The target was nuclear transport factor 2 from Stramenopiles.

Target sequence: MSAEDVAKAFVQHYYTTFDANRAGLASLYQDVSNMSWEGTMSTGQQAIMAKLQALPPVRHEYPTIDIQPSTSGNAMIIFVQGKLQIEENPPIQFTQVFQLVAHQPGQYYIHNDVFRLQYG

Starting minibinder: DDPPVNEAQYDRMHMYLVAGYVQGRKEIAADEGLSRAERRRERRRLRRLFFRLLRRLRRRRAAAQ

All structures and binding outcomes described here were predicted by computation, and none was tested by experiment.

## Design 1: Y16N/F51V

Y16N/F51V reduced predicted binding relative to the starting binder, which remained the current lead. On binder helix 1, Y16 had rested against target P56, I86 and E87. Asparagine hydrogen-bonded to target E87 and N89 but gave up that packing. On helix 2, V51 lost the contact F51 had made with target Y119. Either missing ring could have been responsible.

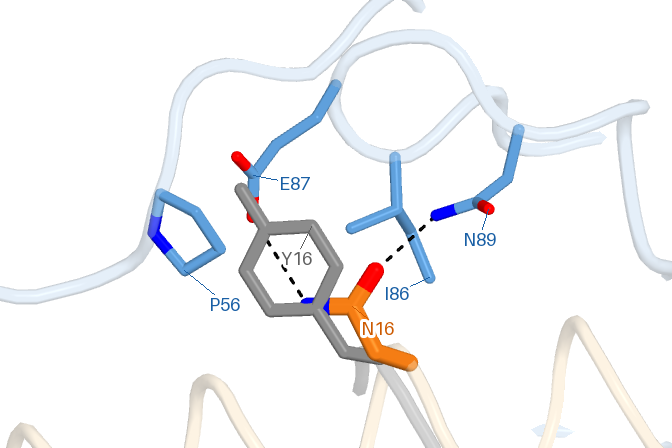
Y16N beside target P56, I86, E87 and N89, with the old side chain gray, the new one orange and target residues blue. Throughout, dashed lines are the polar contacts of just the one model drawn; some don't hold up in repeat predictions, and the text doesn't count them.

## Design 2: V18I

V18I was predicted to weaken binding. Binder V18 had nestled against target I92, L117 and Y119. Isoleucine lost I92, which binder V22 picked up, and the salt bridge from binder E7 to target K51 disappeared. Even an extra methyl group may have disturbed how the helix sat.

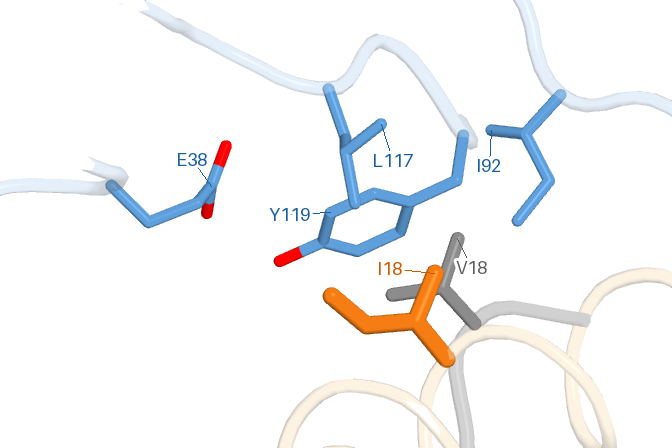
V18I among target E38, I92, L117 and Y119.

## Design 3: M15A/R58E

With M15A/R58E, predicted binding was reduced. Binder M15 had reached into a hydrophobic patch formed by target W37, L55, P56, L84 and I86, whereas binder R58 had only grazed target E38. Neither replacement held a contact, and the binder docked differently. Losing the methionine was the likelier cause, although it was not tested alone.

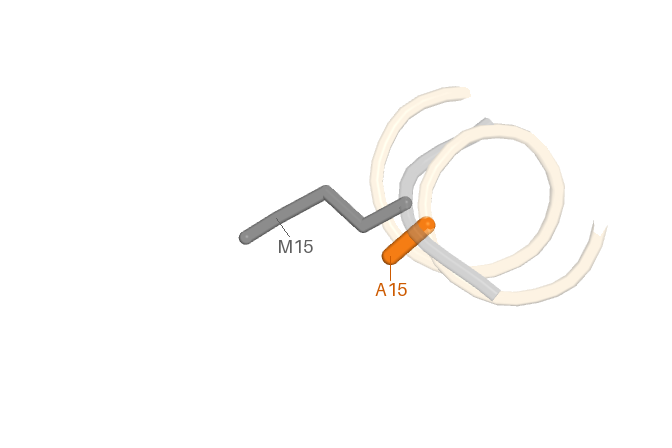
M15A, with the old binder superimposed on the new pose.

## Design 4: A19F

A19F also reduced predicted binding. The small binder A19 had sat against target N89. Phenylalanine met target I86 instead and the binder shifted, losing the E7 salt bridge and the packing of D11 against target W37 and K51. The ring probably needed more room than the original arrangement allowed.

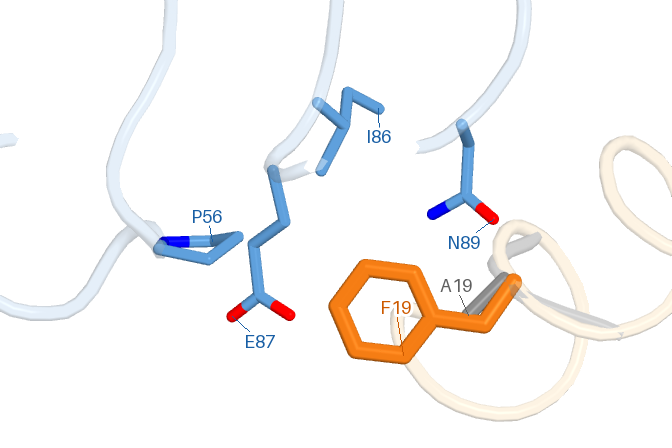
A19F near target P56, I86, E87 and N89, with the old binder overlaid on the new pose.

## Design 5: Q23K/R25K

Q23K/R25K improved predicted binding, and this design became the current lead. Binder K23 lay against target P90, as glutamine had. Binder R25 had lacked a stable partner, but lysine donated a hydrogen bond to the backbone of target Y119. That bond plausibly helped secure helix 1, though the contributions of the two mutations were not separated.

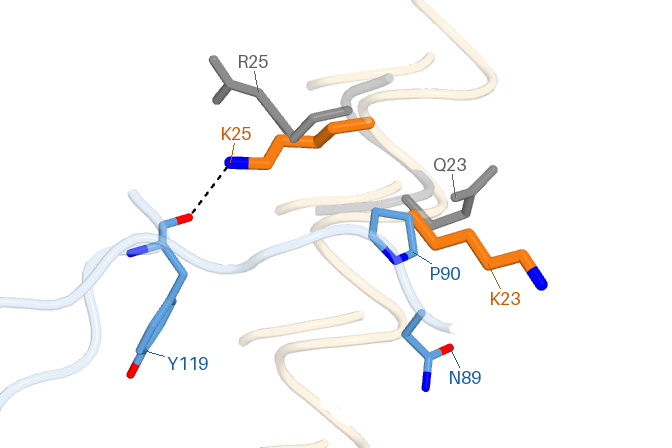
Q23K and R25K with target N89, P90 and Y119.

## Design 6: M15Y

M15Y was predicted to weaken binding greatly. Tyrosine kept the methionine's contacts with target W37, L55, P56 and I86, reached V58, F115 and L117, and hydrogen-bonded to W37. These added contacts did not explain the result. Perhaps a rigid ring with a polar tip suited this hydrophobic site less well than a flexible thioether.

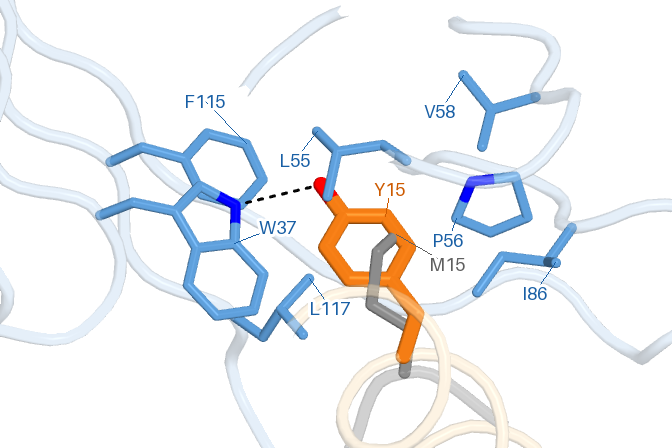
M15Y among target W37, L55, P56, V58, I86, F115 and L117.

## Design 7: R12M/K25G

Predicted binding was sharply reduced by R12M/K25G. In the current lead, binder R12 and K25 hydrogen-bonded to the backbones of target A54 and Y119, respectively. Methionine offered only packing against target P56, and glycine made no lasting contact. The lost bonds may both have mattered, as may glycine's tendency to destabilize a helix.

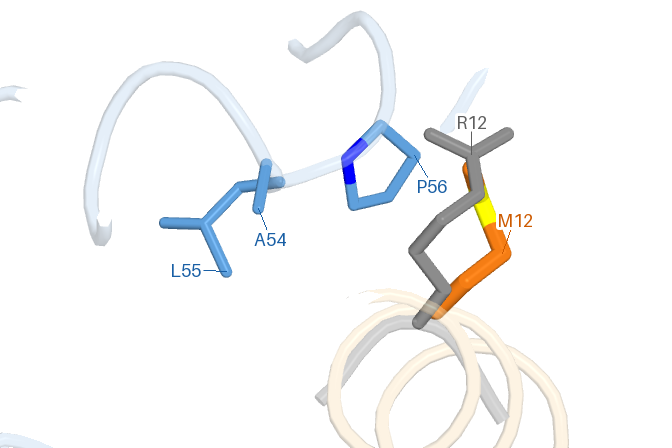
R12M beside target A54, L55 and P56.

## Design 8: R58E/R61Y

R58E/R61Y was predicted to strengthen binding, and both mutations joined the current lead. Neither new side chain on binder helix 2 engaged the target steadily, and the hydrogen bond from binder R61 to target T40 was lost. The contacts therefore offered no explanation. One possibility was reduced charge repulsion within this arginine-rich helix.

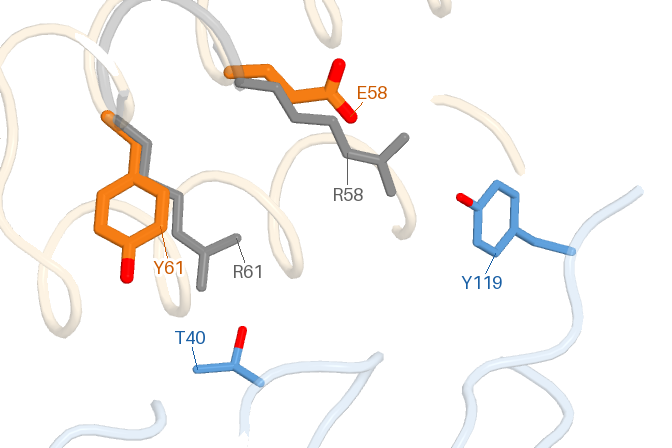
R58E and R61Y, shown with target T40 and Y119.

## Design 9: V18L

V18L greatly reduced predicted binding. Like isoleucine earlier, leucine retained target L117 and Y119 but lost I92. A hydrogen bond from binder R47 to the backbone of target G120 also disappeared. Both replacements were hydrophobic, so the preference for valine probably reflected its compact shape.

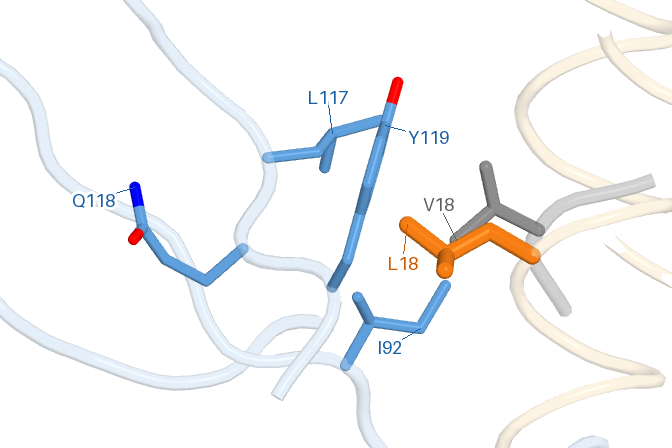
V18L near target I92, L117, Q118 and Y119.

## Design 10: M15Q

M15Q brought a large reduction in predicted binding. Where methionine had packed against target W37, L55, P56 and I86, the glutamine variant could not be placed reliably at all. Glutamine has similar length and flexibility, which suggested that the difficulty lay in burying its polar amide against a nonpolar surface.

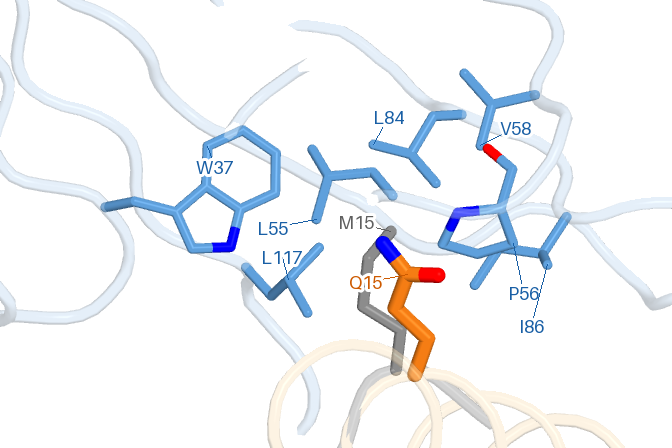
M15Q overlaid on the earlier pose, among target W37, L55, P56, V58, L84, I86 and L117.

## Design 11: H14F

Predicted binding was improved by H14F, which was carried into the current lead. Binder H14 had leaned on target E38. Phenylalanine kept that contact and added target W37 and Y119. Its larger, nonpolar ring probably matched these aromatic neighbours better than the polar imidazole had.

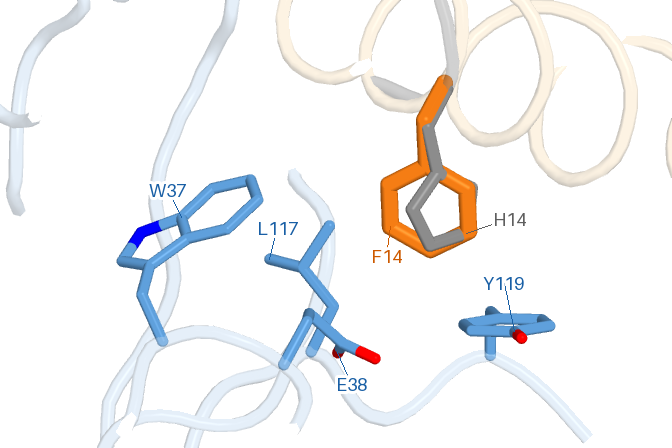
H14F with target W37, E38, L117 and Y119.

## Design 12: F14M/M15R

F14M/M15R was predicted to weaken binding severely. Binder F14 and M15 had together covered target W37 and its surroundings. The variant adopted another pose, with M14 merely brushing target I77, V97 and V114, and R15 lying against target S36 and M41. Removing a ring while introducing a charge likely spoiled the match to the original hydrophobic patch.

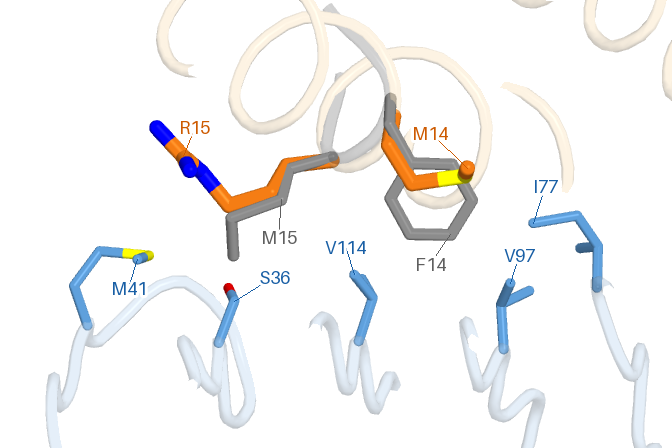
F14M and M15R near target S36, M41, I77, V97 and V114, with the old binder superimposed on the new pose.

## Design 13: Q9V

Q9V left predicted binding essentially unchanged, and the current lead was retained. Although position 9 lay on binder helix 1, neither glutamine nor valine made a persistent contact with the target. The added hydrophobic surface apparently had nothing to act on.

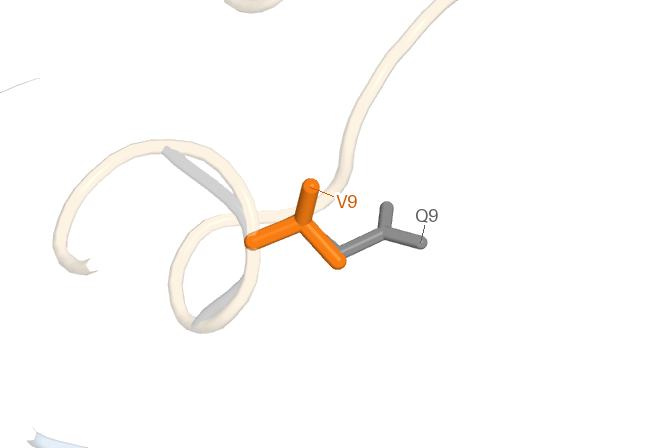
Q9V, with no target residue near enough to be shown.

## Design 14: K23G/K26R

After K23G/K26R, predicted binding was about the same, and neither mutation was kept. Both binder lysines had rested against target P90. R26 preserved its contact, whereas G23 scarcely reached the proline. A long side chain at position 23 thus seemed dispensable, at least alongside R26.

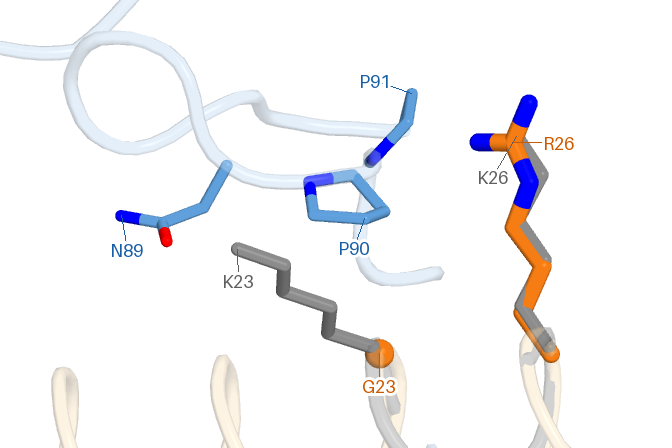
K23G and K26R beside target N89, P90 and P91.

## Design 15: A8I/R12I

A8I/R12I strongly reduced predicted binding. Binder A8 had lightly touched target A54, while binder R12 had bonded to the A54 backbone and packed against A54 and P56. No dependable docking emerged for the variant. Isoleucine's side chain could not replace that hydrogen bond, and extra bulk at position 8 may have added crowding.

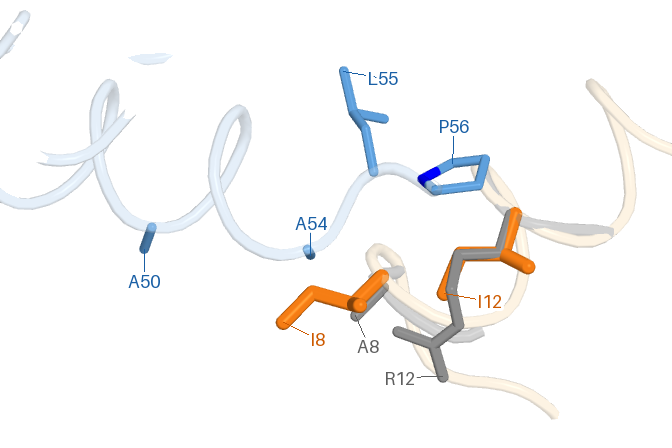
A8I and R12I placed on the earlier pose, near target A50, A54, L55 and P56.

## Design 16: R12P/V18R

With R12P/V18R, predicted binding was greatly reduced. Binder R12 had engaged target A54 and P56, and binder V18 had fitted against target I92, L117 and Y119. The variant's position on the target was uncertain. Proline could have distorted helix 1, while arginine brought a long, charged side chain to a snug nonpolar site. Either might have sufficed.

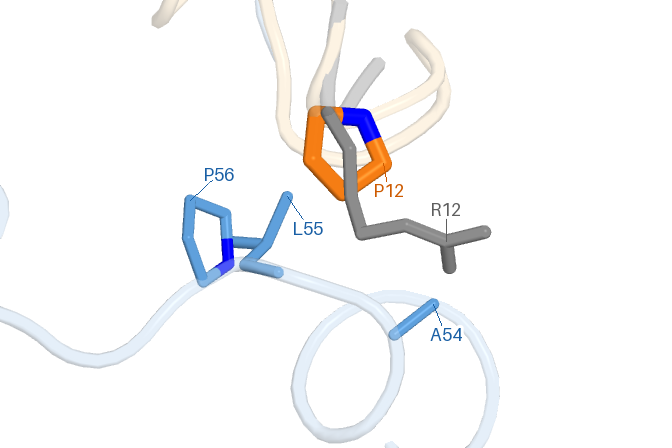
R12P superimposed on the earlier pose, beside target A54, L55 and P56.

## Design 17: Y16F

Y16F made no appreciable difference to predicted binding and was not adopted. Phenylalanine preserved the packing against target P56, I86 and E87 but lacked the hydroxyl that had hydrogen-bonded to E87. The ring therefore appeared to be the useful part of binder Y16.

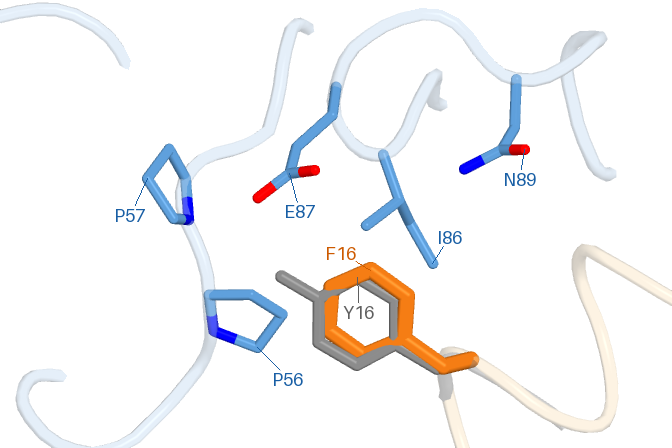
Y16F with target P56, P57, I86, E87 and N89.

## Design 18: A63R

Predicted binding was effectively unchanged by A63R, so the current lead stood. Near the end of binder helix 2, neither alanine nor arginine found a steady partner on the target, which probably explained why the added charge mattered so little.

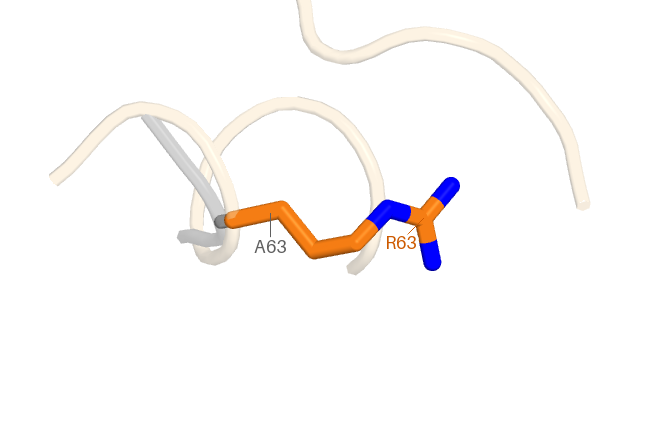
A63R, with no target residue close enough to appear.

## What the target wants from a binder

The best design carried H14F/Q23K/R25K/R58E/R61Y. Its interface was modelled with confidence, and its predicted binding was greatly improved over the start.

Final sequence: DDPPVNEAQYDRMFMYLVAGYVKGKKEIAADEGLSRAERRRERRRLRRLFFRLLRRLERRYAAAQ

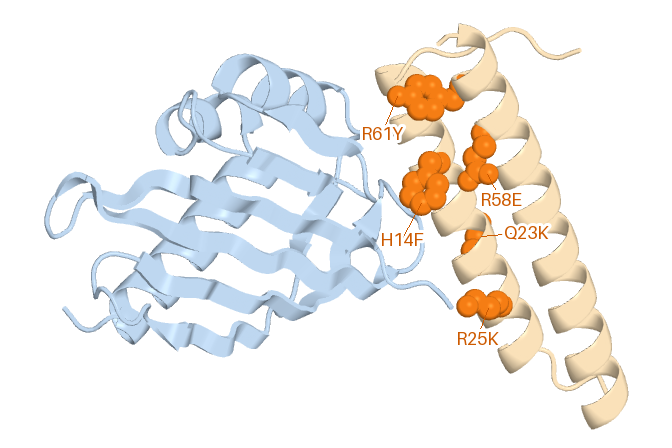
The final complex, with the target pale blue, the binder pale orange and side chains that differ from the start as orange spheres.

The predictions favored a hydrophobic core on binder helix 1: an aromatic F14 against target W37, E38 and Y119, a flexible, nonpolar M15 against target W37, L55, P56 and I86, and a compact V18 against target I92, L117 and Y119. Beside that core, either tyrosine or phenylalanine served at binder position 16, and alanine was preferred to a bulky ring at 19.

At the edges, the favored designs used long hydrogen-bond donors, binder R12 and K25, to reach the target backbone at A54 and Y119, though these positions were only changed in paired mutations. Binder E7 and D11 formed salt bridges with target K51, and binder F50 met target Y119, but none was varied. Replacing binder R58 and R61 together helped without adding contacts, while positions 9 and 63 tolerated the changes tried.

The predictions argued against extra bulk at binder positions 18 and 19 and against glutamine or tyrosine at 15. Paired mutations that shortened or charged residue 15, or removed R12, also fared poorly. Overall, they favored a side chain that fitted its site over one that simply touched more of the target.